Engineer: The target is an EfeO-type cupredoxin-like domain-containing protein from Myxococcia.

Target sequence: MRTTNGSRTRARSALALVALIAAAVGCHGPMHGGHHGFTSDTGTIQVVTTEIGGKNVFIPSTIVVTSGHPVKLSIFNTTDVPHGFAIPALNVAEVLPAKAEHEIELPALEGHQVLQIKCHLHEKHRTATLVVLPAREGH

Starting minibinder: QSQFQNMLQEAYQLVRDDFDERKRKKKKKKKGNDDDDEEEFQRQLREIFKDIYYYFYRMMKRNAAAQ

Here is the predicted structure of the unmutated complex.
Amino acid sequence: MRTTNGSRTRARSALALVALIAAAVGCHGPMHGGHHGFTSDTGTIQVVTTEIGGKNVFIPSTIVVTSGHPVKLSIFNTTDVPHGFAIPALNVAEVLPAKAEHEIELPALEGHQVLQIKCHLHEKHRTATLVVLPAREGH
Amino acid sequence: QSQFQNMLQEAYQLVRDDFDERKRKKKKKKKGNDDDDEEEFQRQLREIFKDIYYYFYRMMKRNAAAQ
């Protein structure tokens, strides 16, 4: 169990957060497209649902996948209430427990699709978009 | 760019957009106290960044334990 006895260690400004981001971005420029290089796996797409200004949102609000293989999503609900993750066009409807991570697998999808992601539990949850790009033709 | 960095960048933009919308509504109601708005923006940003950081931190811990 980790203790947090260093209260107020985080600066009240965004300065500490900027330093964190800068450290993570240290070798940004040479990567040019990032079409591989970072992962030796297909990768799990990570999503957060949270509340900003009284509105529930998905981050990222646009989720891009390539066609032709199943895709795993890991979704963390930062809020104190359950949220939905539904893609009606795919008959996906999952409940995201409060303060918990939930894993969802999407089937292999055909390219050139733009699908709506919505919360089926709360009307005021802002929607997100799933973009399915064609797989790169490479032989 | 990592998914962590991209998520932080979008979260920042969402908080900023909300902050800017709140400022426009206050101008419409002719309230002129900007210092409280700045503190609220920073507080919101810290909380959301903390949640995202913990999400990725727990994932790293889980991956390390699975080995």

Analyst: All structures and binding effects here are computed, and would need confirming by experiment.

Engineer: The first step is S2->Q, at a binder loop residue with no steady target contact. Should it be avoided?

Analyst: Yes, predicted binding drops sharply. Q2 only grazes the target's M31 and F38, and the binder shifts position. The longer side chain may disturb how this end settles, though such faint contacts hardly explain the loss.

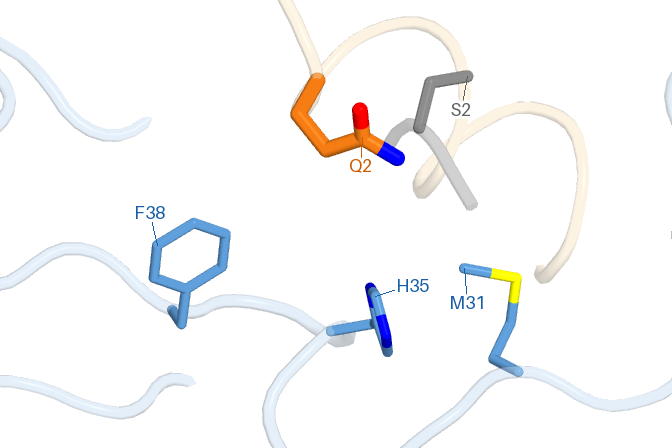
S2->Q near target M31, H35 and F38, with the old side chain gray, the new one orange and target residues blue. Throughout, dashed lines are the polar contacts of just the one model drawn; a bond that most other predictions lack is treated as absent in the text.

Engineer: Now S2->Q comes with M7->I. In the binder's first helix, M7 rests on the target's Q46, V47, V48 and I59. Is binding enhanced?

Analyst: No, it is predicted to be greatly diminished. In a shifted pose, I7 trades target V47 for P60, Q2 brushes target G37, and binder L14 and I52 gain contacts. S2->Q alone already fares this poorly, so M7->I can't be singled out.

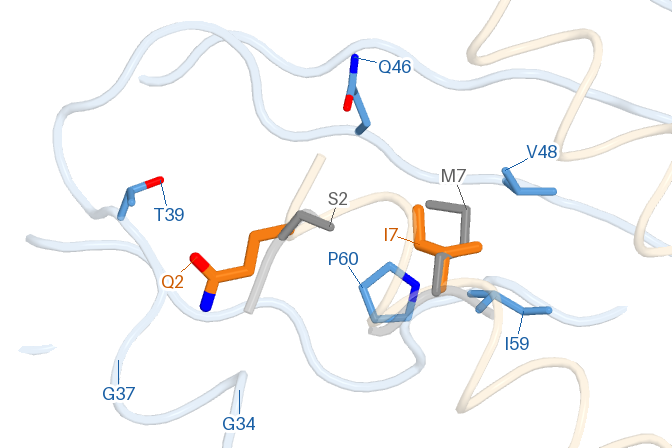
M7->I and S2->Q, with the old binder laid onto the new pose, near target G37, Q46, V48, I59 and P60.

Engineer: Take M7->I with D51->L, where the binder's second helix touches target T78. Would this outcompete the current lead, still the starting design?

Analyst: Plausibly not; they look evenly matched in the predictions, so neither substitution is kept. L51 still meets T78, while I7 touches only target I59 and P60. The binder moves, and its M59 leaves target Q46. The contacts don't explain why this costs so little.

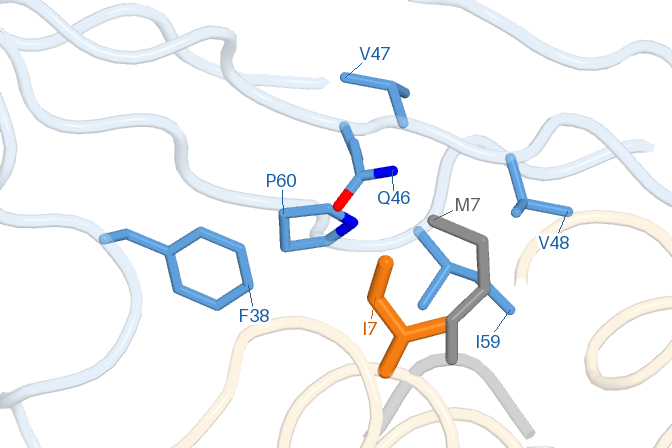
M7->I beside target Q46, V47, V48, I59 and P60.

Engineer: Next is S2->Q with I48->L. I48, in the binder's second helix, leans on target I52. Should this bind worse than the current lead?

Analyst: Yes, it is expected to bind worse. L48 reaches target T50 as well as I52, and binder R58 forms a salt bridge with target E101. But the pose changes, Q2 merely skims target H35, and binder Q3 and M7 lose contacts with target Q46. The loss is smaller than with S2->Q alone, so leucine may partly compensate.

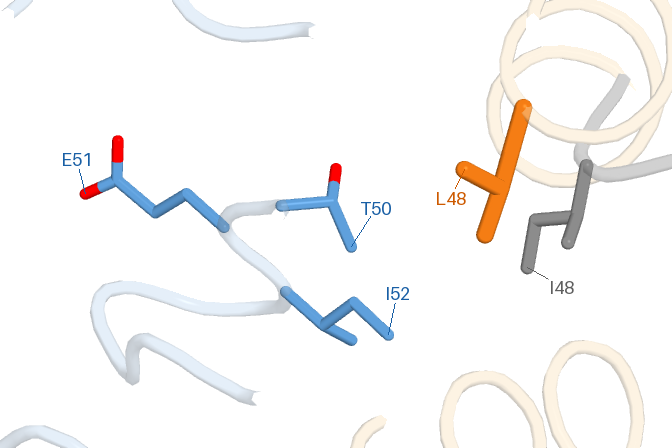
I48->L beside target T50, E51 and I52.

Engineer: Consider Q1->N with Y53->E. The binder's Q1 grazes target V25 and H28, while Y53, in the second helix, has no steady contact. Is this a pair to avoid?

Analyst: Yes, modelled binding drops. The binder shifts, and neither new residue holds a target contact. Losing the aromatic ring might weaken the binder's own packing, but the two effects can't be separated.

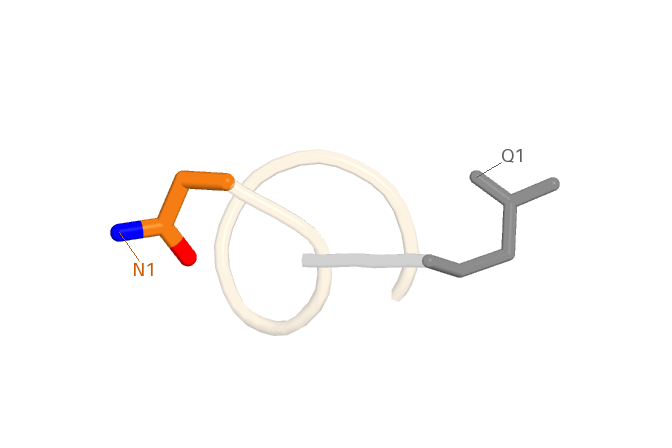
Q1->N, with the old binder laid onto the new pose and no target residue close enough to draw.

Engineer: N33->V changes the loop between the binder's helices, where N33 makes no lasting target contact. Does it enhance binding?

Analyst: No, predicted binding is essentially unaltered, and N33 stays. V33 doesn't engage the target either, which probably explains the tolerance, although binder M7 loses touch with target Q46.

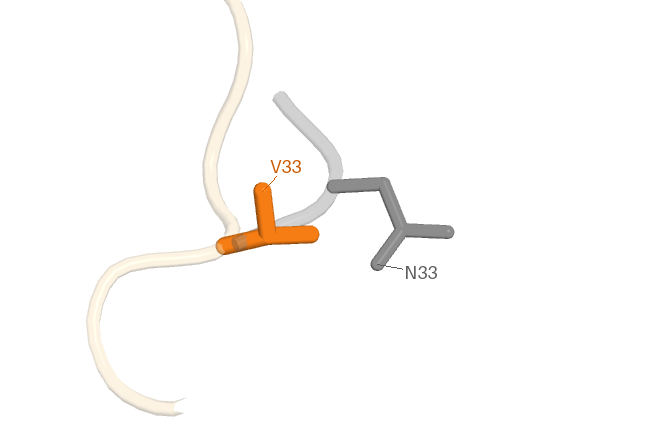
N33->V, with no target residue close enough to draw.

Engineer: Y57, in the binder's second helix, also lacks a steady contact. Would Y57->D outcompete the current lead?

Analyst: No, it is predicted to lose by a wide margin. D57 finds no partner, and the binder repositions, bringing its Y54 against target F76. Aspartate is a poor helix former and can't pack like a ring, so the damage may lie within the binder.

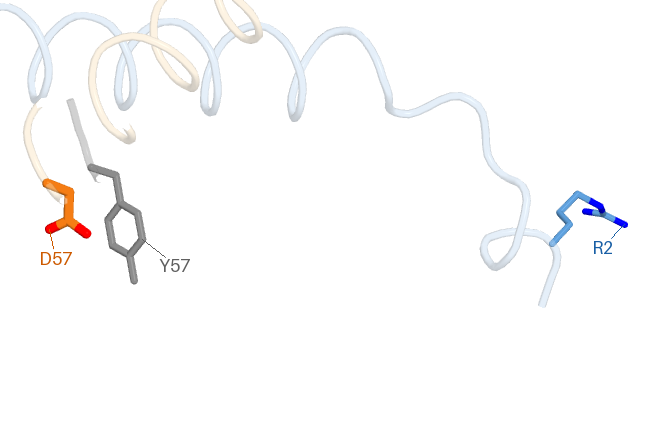
Y57->D near target R2.

Engineer: What about D51->L alone, at the binder's contact with target T78? Should it bind worse?

Analyst: Yes, far worse in the predictions. L51 keeps T78, but the pose moves and binder M59 again leaves target Q46. A greasy side chain may suit this spot poorly, yet it is tolerated alongside M7->I, so the effect seems to depend on context.

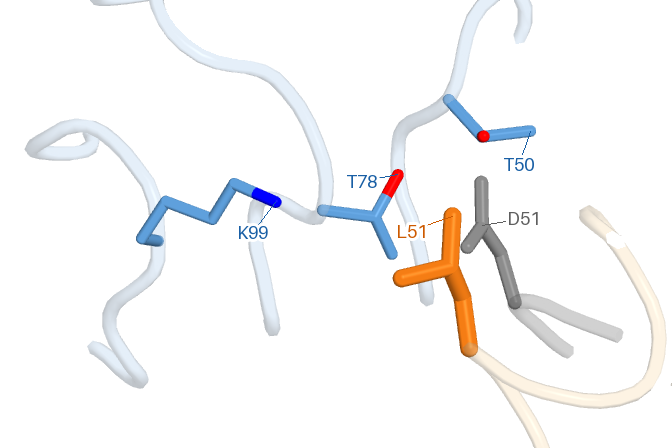
D51->L beside target T50, T78 and K99.

Engineer: M7->L alters the binder residue lying across target Q46, V47, V48 and I59. Should we avoid it?

Analyst: Yes, computed binding falls steeply, and the binder can't be placed reliably. Methionine's flexible, unbranched chain may fit this patch in a way leucine can't. Branching isn't ruled out, though, since isoleucine is tolerated in one pairing.

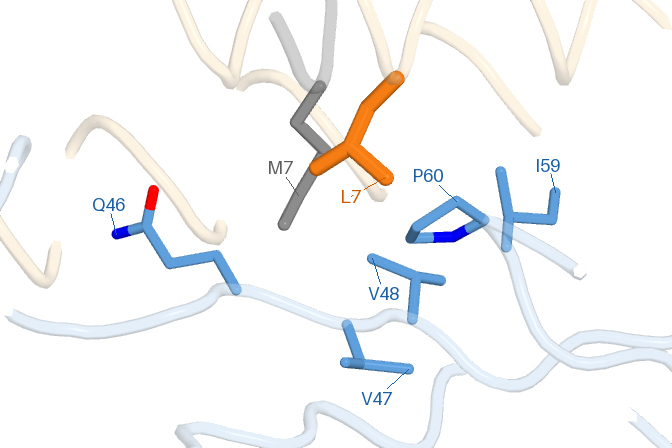
M7->L beside target Q46, V47, V48, I59 and P60.

Engineer: V15, in the binder's first helix, sits against target I52. Is binding enhanced by V15->Q?

Analyst: No, it is predicted to be much diminished, with no trustworthy bound arrangement. Binder L14, V15, D18 and I48 normally gather around target I52, and a polar amide probably covers that hydrocarbon side chain less well than valine.

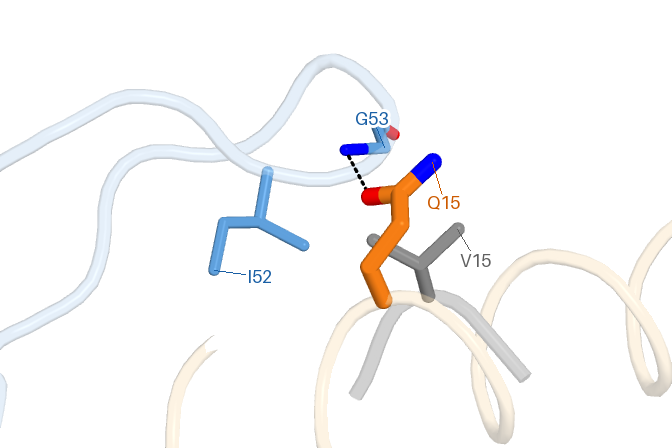
V15->Q beside target I52 and G53.

Engineer: Now V15->E is paired with E21->Q, further along that helix. Binder V15 touches target I52, and E21 has a salt bridge with target K55. Would this outcompete the current lead?

Analyst: No, it is expected to lose badly, and its placement is again uncertain. A second polar residue at 15 fits the idea that target I52 needs a nonpolar neighbor. Glutamine at 21 also can't form the salt bridge, but its share of the loss is unknown.

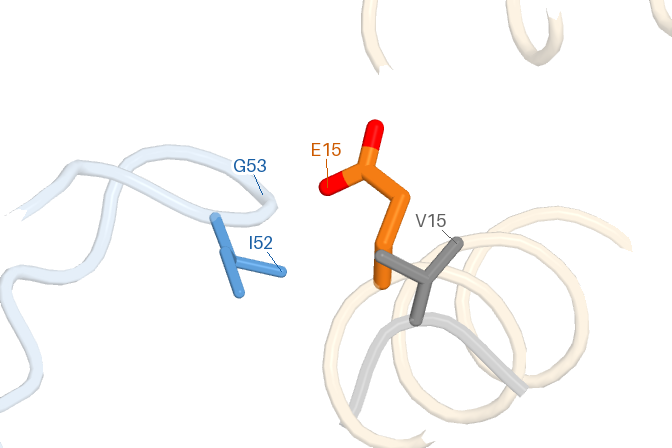
V15->E beside target I52 and G53.

Engineer: R22->I and R46->M replace an arginine in each binder helix. These just brush target G53 and A11, respectively. Should the pair bind worse?

Analyst: Yes, worse than the current lead, by prediction. I22 has no steady contact, while M46 and binder Y12 reach L17 and I21 on a target helix. As the pose shifts, binder E21 loses its bridge to target K55 and M7 leaves target Q46, which may outweigh those gains.

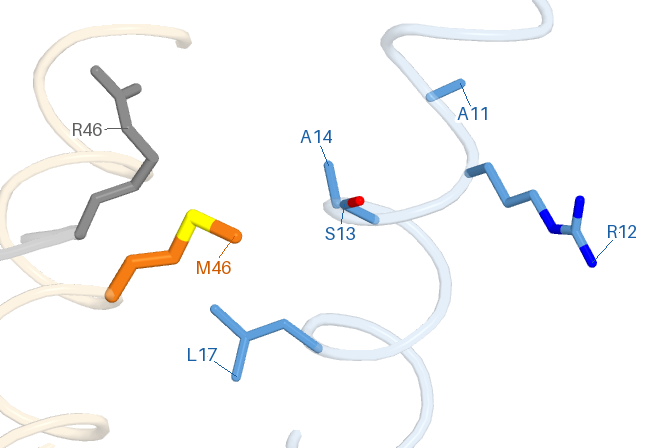
R46->M beside target A11, S13, A14 and L17.

Engineer: Q44, in the binder's second helix, lightly touches target I52 and G53. Should Q44->A be avoided?

Analyst: Not necessarily; it is predicted to be neutral, and the starting design remains the current lead. A44 makes no steady contact, and binder Q3 and M7 stop resting on target Q46 as the pose adjusts. The glutamine probably contributes little.

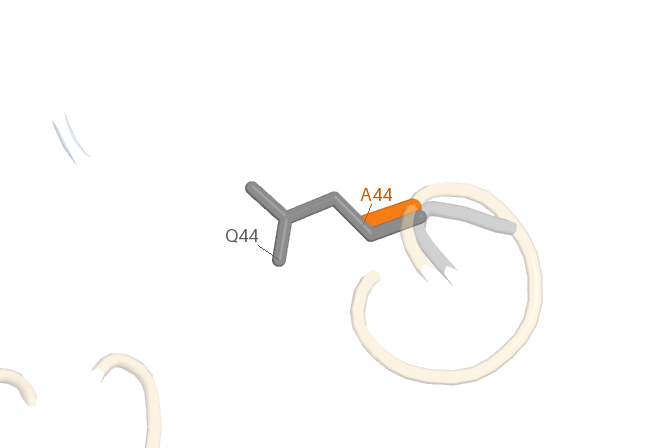
Q44->A, with the old binder laid onto the new pose and no target residue close enough to draw.

Engineer: This step combines I48->L and M59->Q in the binder's second helix. I48 touches target I52, and M59 touches target Q46. Is binding enhanced?

Analyst: Yes, predicted binding is enhanced, and both substitutions enter the current lead. L48 spans target T50 and I52, while Q59 hydrogen bonds to target S74 and E101. In the shifted pose, binder R58 bridges to E101 and R46 meets target L17, though Q3 no longer packs against Q46. Wider nonpolar coverage and a better polar match could both help; neither substitution appears alone.

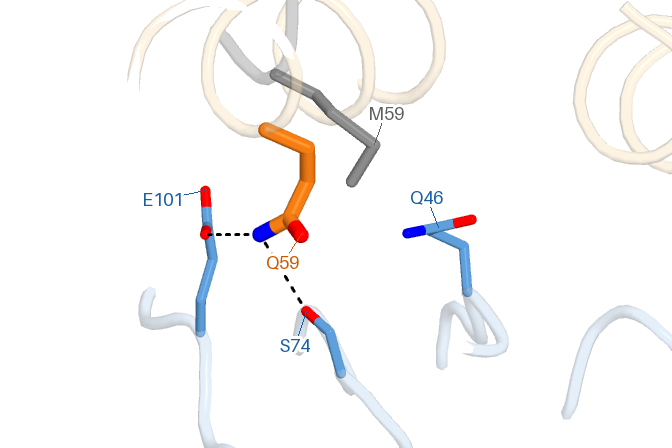
M59->Q beside target Q46, S74 and E101.

Engineer: On that new lead comes Y55->F, in the same helix. Binder Y55 lies on target Q46, V48, S74, F76 and E101, and hydrogen bonds to S74, including its backbone. Would the variant outcompete the current lead?

Analyst: Yes, the predictions suggest it would, so F55 is carried forward. The ring keeps those neighbors and adds target V47 and I75. The binder shifts, bringing its F4 and Y53 onto target F38 and its D51 onto F76. The hydroxyl's hydrogen bonds go, as do both of binder Q59's and one from Q3 to target Q46. Without the hydroxyl, the ring probably sits more snugly on the strands, repaying those losses.

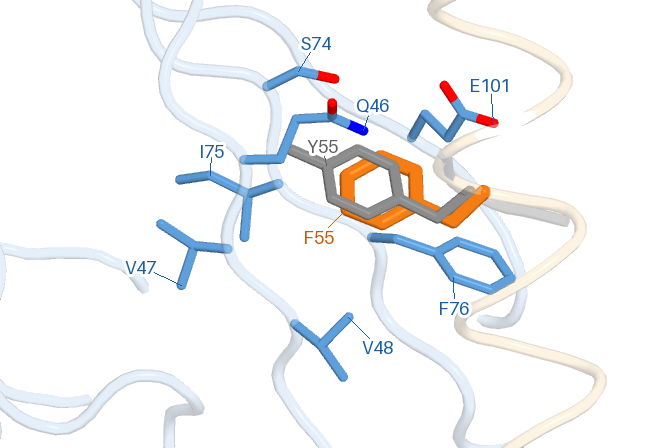
Y55->F, with the old binder laid onto the new pose, beside target Q46, V47, V48, S74, I75, F76 and E101.

Engineer: Binder D51 now touches target F76 and T78. Should D51->N bind worse than the current lead?

Analyst: No, it is expected to bind about the same, so D51 stays. N51 keeps both contacts, although binder F4, Y53 and F56 lose target F38. Asparagine is similar in size and still polar, which suggests the charge is dispensable.

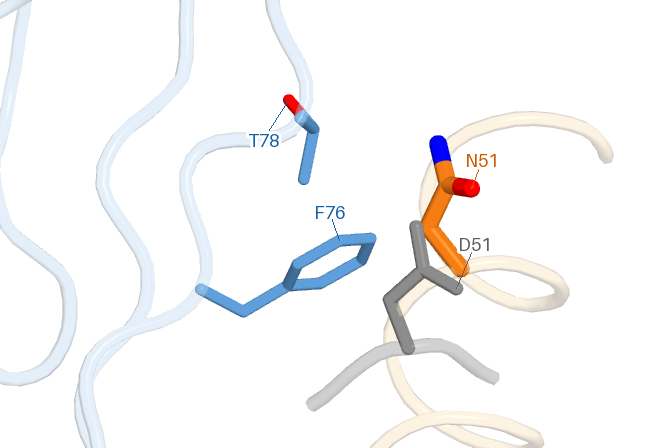
D51->N beside target F76 and T78.

Engineer: Which design is best overall?

Analyst: The one carrying I48->L, M59->Q and Y55->F. It has a confidently modelled interface and is predicted to bind far better than the start.

Final sequence: QSQFQNMLQEAYQLVRDDFDERKRKKKKKKKGNDDDDEEEFQRQLRELFKDIYYFFYRQMKRNAAAQ

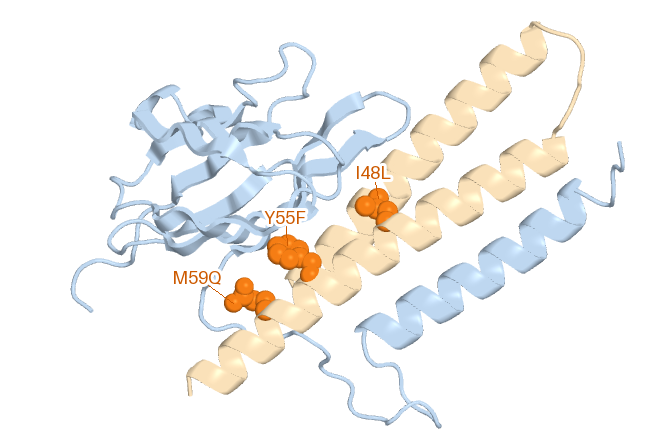
The whole final complex, target pale blue and binder pale orange, with side chains that differ from the start as orange spheres.

Engineer: What does this target want from a binder?

Analyst: The predictions favor nonpolar coverage of its strands: phenylalanine at binder 55 against target V47, V48, I75 and F76, methionine at 7 against V47, V48 and I59, and L14 and V15 against I52. Leucine at 48, on target T50, and glutamine at 59, on T44 and Q46, are supported as a pair.

Polar contacts complete the modelled site: binder Q3 hydrogen bonds to the backbone of target T44 and Q46, E10 bonds to S61, and R58 and R62 pair with E101. Binder aromatics, including Y53 and Y57, gather on target F38, while L45 and F49 cover L17. Binder position 51 accepts aspartate or asparagine.

The predictions argue against glutamine at binder 2, leucine at 7, polar residues at 15, aspartate at 57 and leucine alone at 51. They also caution against treating a residue as free to change just because it has no steady target contact.